A tryptophan lay in a loop of the target, a DUF2622 domain-containing protein from Burkholderiaceae, beside a helical surface bearing valines and phenylalanines. An 88-residue minibinder, with a long loop followed by two helices, was modelled against this site. Every structure and binding effect reported here was computed, and none was measured in a laboratory.

Target sequence: MESFLVRVELHGAADDDYEALHVQMAVFGFWRTITDTKGVTYELPPATYWGQSQYGTSRVVDFAHAACSIVGRRASIVASLTADTWFNGLKRV

Starting binder: QQEEEEEEDEDDEDQPKRLGPTPQRGGYDLEEQKAFSKFNKELNRETAEAFDSGDSSSAALLEIAKKFFDRAKGFLKKLRERRRRRRQ

A model of the two together, with the target as the first chain:
Amino acid sequence: MESFLVRVELHGAADDDYEALHVQMAVFGFWRTITDTKGVTYELPPATYWGQSQYGTSRVVDFAHAACSIVGRRASIVASLTADTWFNGLKRV
Amino acid sequence: QQEEEEEEDEDDEDQPKRLGPTPQRGGYDLEEQKAFSKFNKELNRETAEAFDSGDSSSAALLEIAKKFFDRAKGFLKKLRERRRRRRQ
């Protein structure tokens, strides 16, 4: 089980499109939040997700692309396998 | 160029934070998280079955994803309606 950071920018999208994307990404196991080592949970930047998958990075991109297709938007997608993830300046939830 | 990042953390709140142990993710409450975990497990099972049968095409993935998308949206809609009533 590997960890990934995924950024998805929908082209020409409205807020409803991002809400739908959020749902589908969550079904894939990719979340709009991350939790630090102290158990505090933060909201990721817009269109950014973190999650785990048993598949490789290219397959994670395939999942994100499928999510964008379901939403009905073209998108810019980047996924990266993460071994050590750090963050700052995020909104606490 | 960031060789000196460790020099200047006088204030704990300005420090970068490290991602903690997974797999629980916030943003959803417990009931929602359980539903997404269930859908994720089922989706992963169907995806693995498709890949094992040699059908790893984009179309196969999209079909599986669409099914669980519809189920997740339906579940969330019903859950949120139920909660609106319970909060009253």

Each step made substitutions in the reference, meaning the best binder up to that point.

Step 1. The binder bearing G26L/G27F was predicted to engage the target far less tightly than the starting reference. In the binder's loop, Leu26 traded a backbone hydrogen bond to target Thr33 for packing against target Trp31, while Phe27 found no lasting partner. Binder Tyr28 and Phe36 also lost contacts, suggesting that the added bulk disturbed nearby packing.

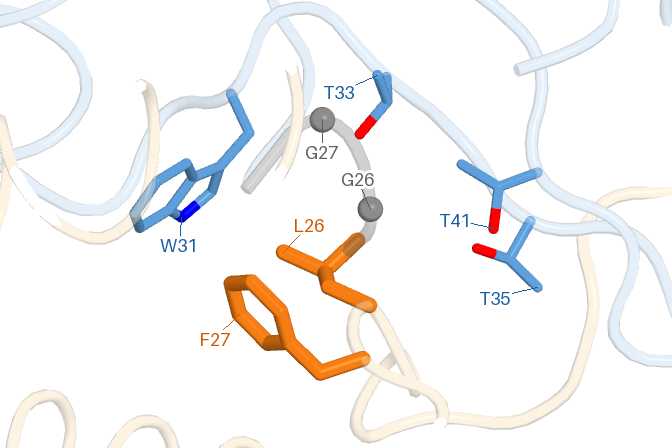
G26L/G27F near target Trp31 and Thr33, with old side chains in gray, new ones in orange and target residues in blue. These views use one predicted model apiece and draw its polar contacts as dashes; the text counts only contacts that most of the models share.

Step 2. Entry for K17Q/L61Y/A65G. Predicted verdict: greatly impaired binder. Loop residue Gln17 kept the backbone pairing with target Phe87 but lost target Tyr42. In helix 2, Tyr61 met target His65 in place of Asp62, Phe63 and Ala66, and Gly65 lacked the methyl group that had rested on target Phe28.

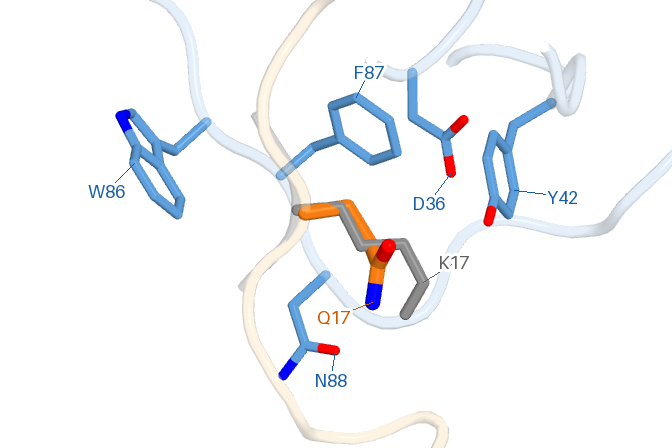
K17Q beside target Tyr42, Trp86 and Phe87.

Step 3. Against the reference, G20T/S58M won on predicted affinity. Thr20 preserved the loop's backbone pairing with target Thr35 and added packing along target Thr35, Asp36 and Thr37. In helix 2, where serine had made no lasting contact, Met58 reached target Asp62, His65 and Ala66. Either larger side chain could have helped by covering more surface, and both were carried forward.

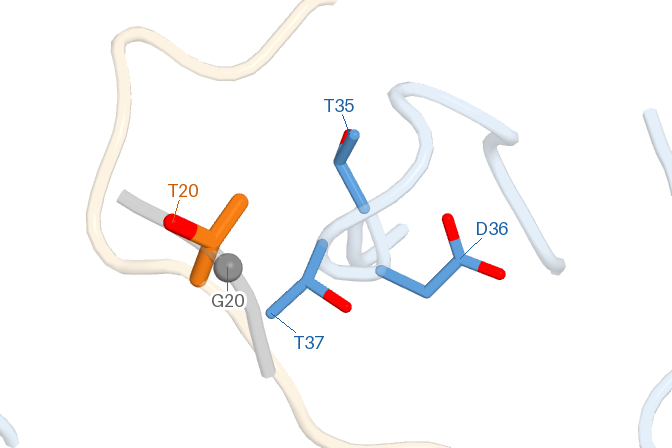
G20T beside target Thr35, Asp36 and Thr37.

Step 4. The computed affinity of K17E/Q24M/L43M sank far below that of the reference. Glu17 reversed a loop charge and lost target Tyr42 and Phe87, while Met24 gave up target Trp31 and Trp50. In helix 1, Met43 held target Phe28 and added Val27. The binder shifted, and its Arg18 lost a salt bridge to target Asp84.

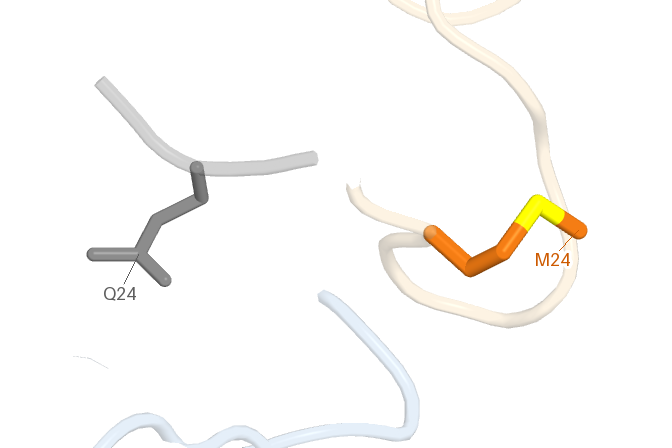
Q24M with the old binder overlaid on the new pose and no target residue near enough to draw.

Step 5. The binder bearing G26A/F51L was expected to bind about as tightly as the reference, which stayed in place. Leu51 in helix 1 covered target Tyr55 and Arg59 as phenylalanine had. Binder Ala26 exchanged target Thr33 for Trp31 just as leucine had, so that exchange alone seemed unlikely to explain step 1.

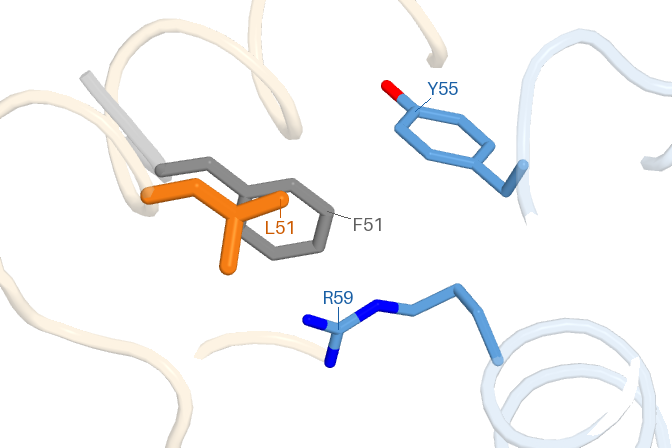
F51L beside target Tyr55 and Arg59.

Step 6. Entry for Q15M/L61Q/F69Y. Modelled verdict: much weaker binder. Loop position 15 remained at the fringe of the interface. In helix 2, Gln61 retained only target Phe63, and Tyr69 lost target Ala20 while keeping Val23, Gln24 and Ile70. Placing an amide and a hydroxyl against largely nonpolar surface may have been costly.

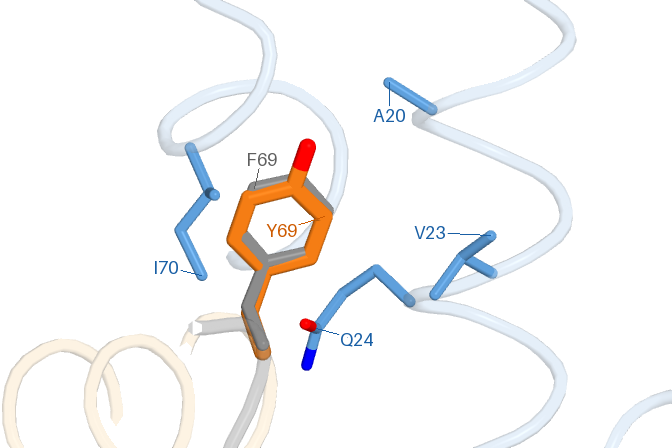
F69Y among target Ala20, Val23, Gln24 and Ile70.

Step 7. G27T/L61I/L62I beat the reference on predicted affinity and replaced it. Loop residue Thr27 only grazed target Thr33. In helix 2, Ile61 narrowed its contacts to target Phe63, as glutamine had, but remained nonpolar, and Ile62 kept target Ala66 and Ser69. Binder Thr47 regained target Phe63, though the contacts did not clearly explain the gain.

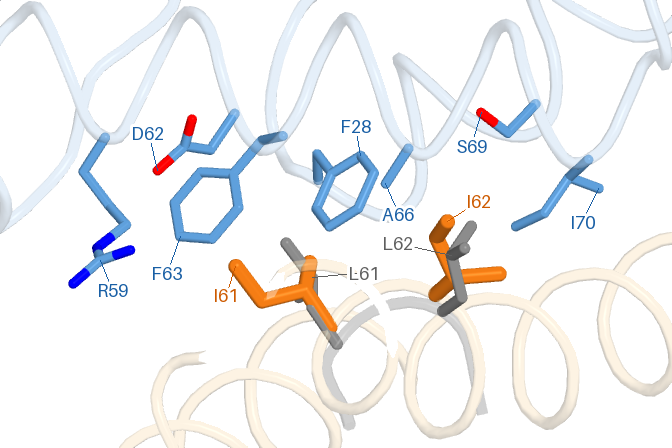
L61I/L62I facing target Phe63, Ala66 and Ser69.

Step 8. The modelled affinity of K17Y/T47M rose above that of the reference, and both substitutions were kept. Met47 in helix 1 offered target Phe63 a longer, nonpolar side chain. Binder Tyr17 released target Tyr42 and Phe87, and the pose changed. The early loop let go, while binder Arg25 formed a backbone hydrogen bond to target Arg32 and binder Thr27 settled against target Thr33 and Glu43. Neither substitution could be credited alone.

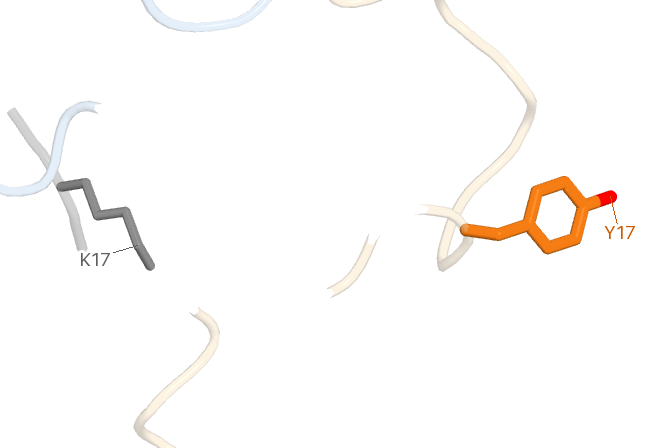
K17Y with the old binder overlaid on the new pose and no target residue within drawing range.

Step 9. The binder bearing N40V/A65L was predicted to hold the target far less tightly than the reference. In helix 1, Val40 could not reproduce asparagine's hydrogen bonds to the backbone of target Val27 and Phe28. In helix 2, Leu65 merely brushed target Phe28, where alanine had packed. The binder moved, perhaps partly because leucine needed more room.

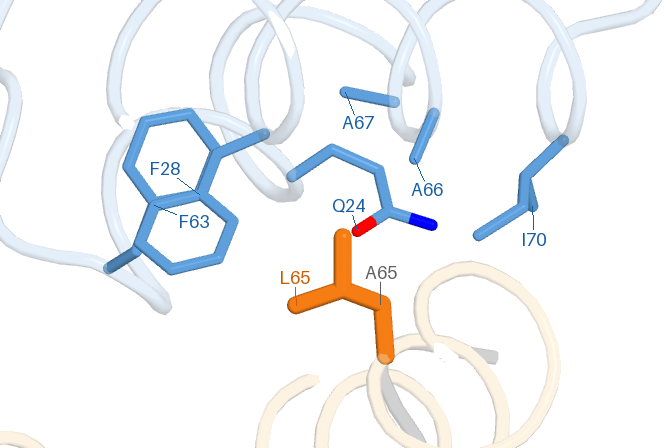
A65L near target Gln24, Phe28, Phe63 and Ile70.

Step 10. Entry for N40V/S56T. Computed verdict: greatly impaired binder. Thr56, between the binder's helices, gained packing against target Arg59. Binder Val40 lay against target Ala26, Val27 and Trp31, and in the altered pose binder Asn44 took over the hydrogen bonds to the target backbone. That arrangement apparently did not make up for the missing Asn40.

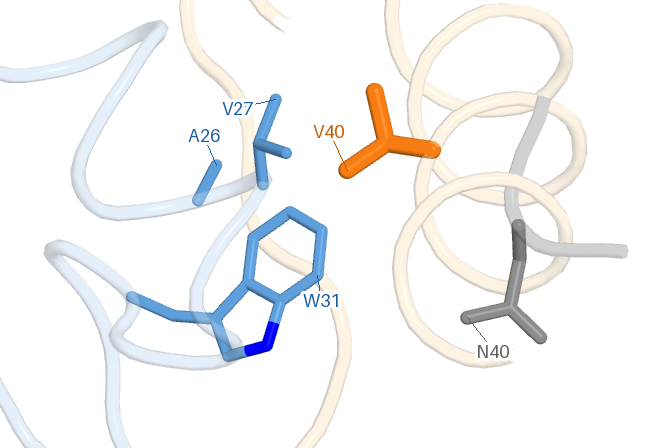
N40V near target Ala26, Val27 and Trp31, with the old binder overlaid on the new pose.

Step 11. Against the reference, T27K/F69T lost heavily on predicted affinity. Loop residue Lys27 left target Glu43 despite its complementary charge, and the binder repositioned. In helix 2, Thr69 reached only target Gln24, where phenylalanine had also spanned Ala20, Val23 and Ile70. Threonine was probably too small and polar for that patch.

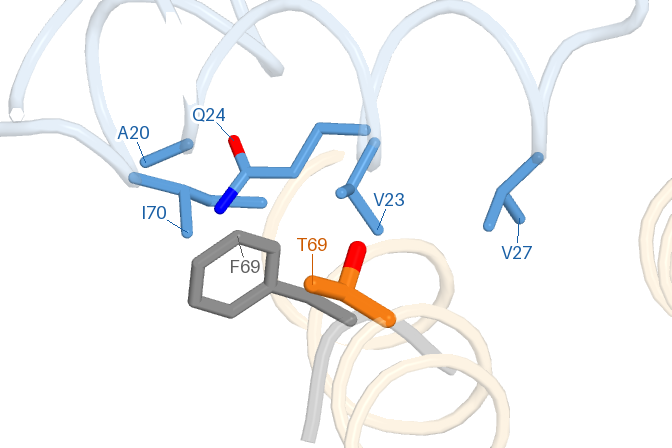
F69T facing target Ala20, Val23, Gln24 and Ile70.

Step 12. The predicted affinity of T27I/F51M stayed about level with that of the reference, and the pair was not adopted. Loop residue Ile27 added target Arg32 and Val93 to Thr33 and Glu43, while Met51 in helix 1 preserved contact with target Tyr55, Arg59 and Phe63. The wider contact brought no evident benefit.

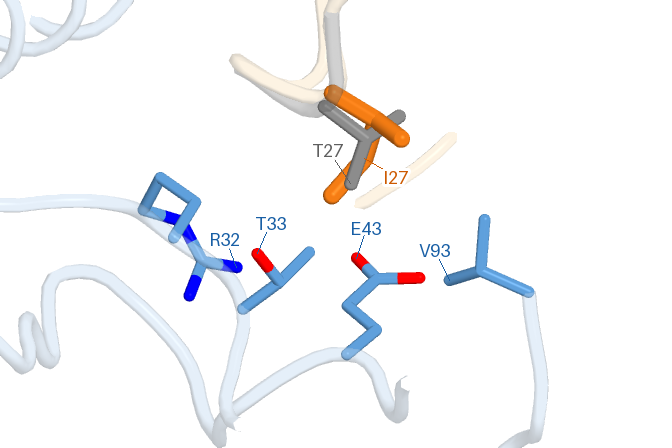
T27I among target Arg32, Thr33, Glu43 and Val93.

Step 13. The binder bearing F39V/N40V/L43F engaged the target less tightly than the reference in the model. Helix 1 gained packing in a shifted pose: Val39 met target Val27, and Phe43 extended beyond target Phe28 to Val27 and Phe63. Binder Val40 again lacked the hydrogen bonds, a loss that may have outweighed the added nonpolar contact.

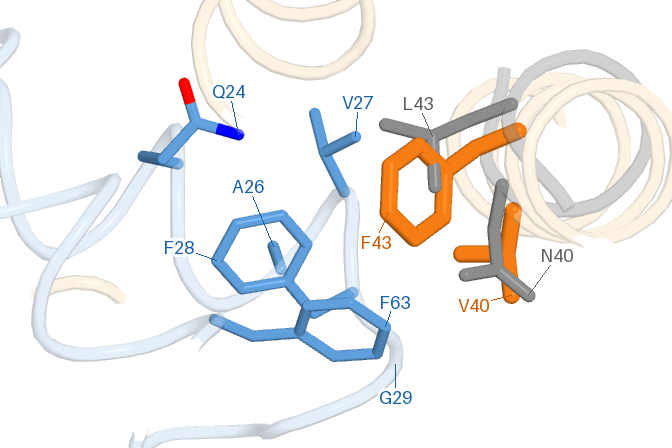
N40V/L43F beside target Val27, Phe28, Gly29 and Phe63.

Step 14. Entry for L19A/L43F/F69Y. Predicted verdict: impaired binder. Binder Phe43 spread as before, and Tyr69 kept phenylalanine's partners. Loop position 19, free in the reference, now paired with the backbone of target Thr85 and touched target Ile34 and Trp50. As the early loop reattached, binder Arg25 lost target Arg32, and binder Thr27 lost target Thr33 and Glu43.

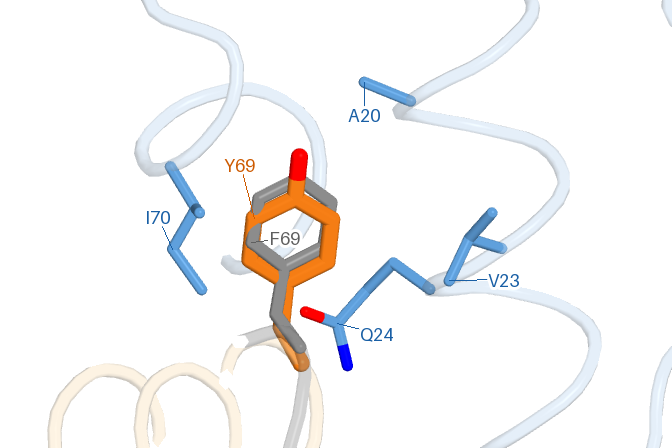
F69Y beside target Ala20, Val23, Gln24 and Ile70.

Step 15. Against the reference, L19A/Q24G/K38P lost by a wide margin on computed affinity. The early loop reattached again, with Ala19 on target Thr85, while Gly24 gave up target Arg32 and Pro46. Binder position 38 had no stable partner before or after, but proline there could have strained helix 1.

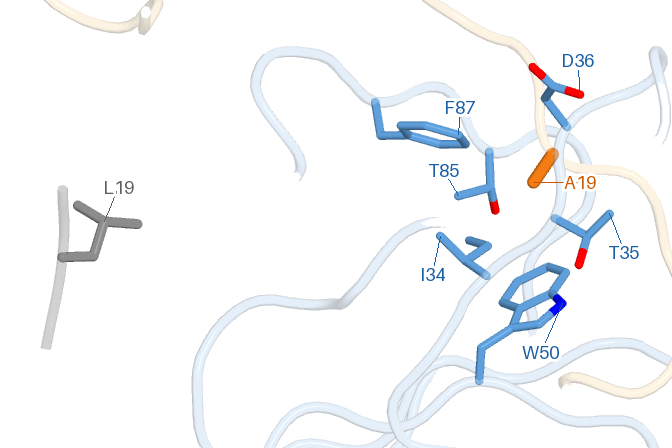
L19A near target Ile34, Trp50 and Thr85, with the old binder overlaid on the new pose.

Step 16. The expected affinity of P23F/Q33E/F51V fell far below that of the reference. The pose changed, and loop residue Phe23 lost proline's contact with target Tyr18. In helix 1, charged Glu33 left target Trp31, and Val51 only skimmed target Arg59. Valine may have lacked the reach of phenylalanine, leucine or methionine.

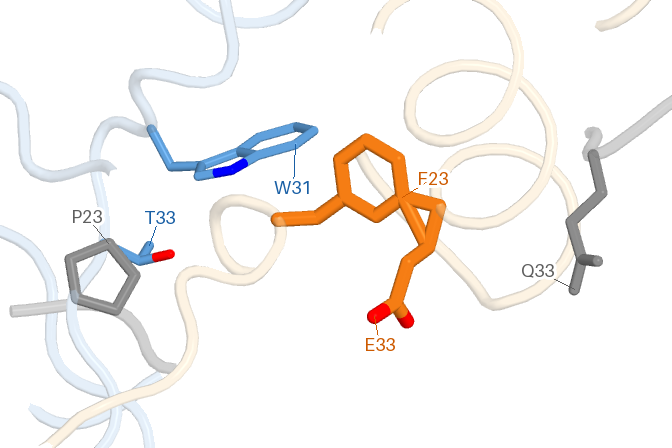
P23F/Q33E near target Trp31 and Thr33, with the old binder overlaid on the new pose.

Step 17. The binder bearing Q24T/R25P was predicted to bind less tightly than the reference. Its loop moved, with Thr24 hydrogen-bonding to target Thr33 and Thr35 and Pro25 resting on target Trp31. The former backbone bonds to target His22 and Arg32 disappeared, possibly because proline restricted the loop's shape.

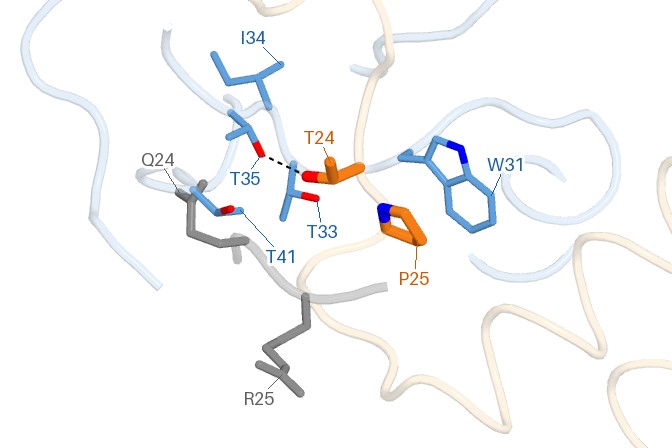
Q24T/R25P near target Trp31, Thr33 and Thr35, with the old binder overlaid on the new pose.

Step 18. Entry for T27W/M47G. Modelled verdict: weaker binder. Loop residue Trp27 kept target Thr33 and Glu43 and added Val93, but binder Gly47 had no side chain to offer target Phe63, and the binder shifted. Lost packing and a more flexible helix 1 were plausible causes.

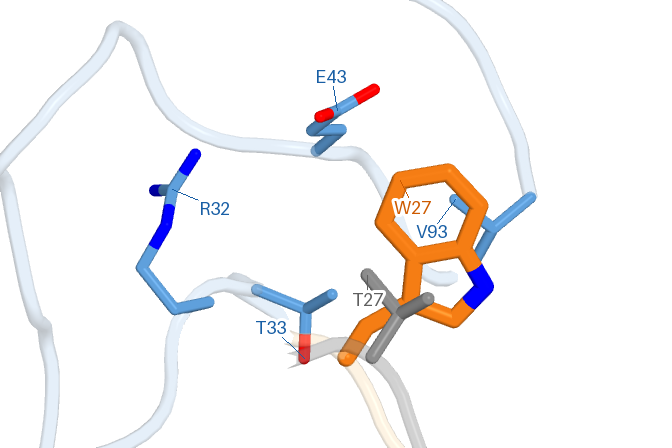
T27W among target Arg32, Thr33, Glu43 and Val93.

The best design overall came from step 8 and carried K17Y/G20T/G27T/T47M/S58M/L61I/L62I. It was predicted to bind far better than the start, with a confidently modelled interface.

Final binder: QQEEEEEEDEDDEDQPYRLTPTPQRGTYDLEEQKAFSKFNKELNREMAEAFDSGDSSMAAIIEIAKKFFDRAKGFLKKLRERRRRRRQ

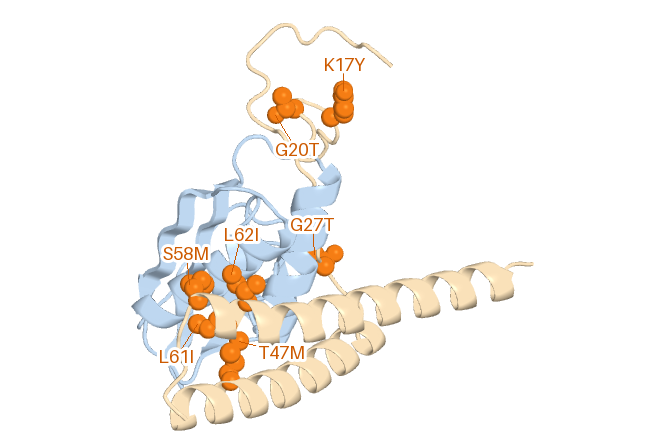
The final complex, with the target in pale blue, the binder in pale orange and side chains that differ from the start as orange spheres.

The predictions favored nonpolar side chains across the target's helices. Binder Met47, Phe51 and Ile61 gathered around target Phe63, binder Leu43 and the small Ala65 met target Phe28, and binder Met58 and Ile62 covered target Ala66. Aromatic rings spanned the broader patches, with binder Phe36 on target Val23, Ala26, Val27 and Trp31, and binder Phe69 on target Ala20, Val23, Gln24 and Ile70. Leucine and methionine also appeared acceptable at binder position 51.

The favored polar contacts were the amide of binder Asn40 against the backbone of target Val27 and Phe28, and the loop backbone of binder Gln24 and Arg25 against target Arg32. Threonine or isoleucine suited binder position 27, beside target Thr33 and Glu43.

The predictions disfavored binders with valine at 40 or 51, glycine at 47, glutamine or tyrosine at 61, glycine or leucine at 65, threonine or tyrosine at 69, proline at 25 or 38, or bulk at both 26 and 27. All were tested alongside other substitutions, so each warning remained an inference, with the most repeated support going to keeping a hydrogen-bonding side chain at binder position 40.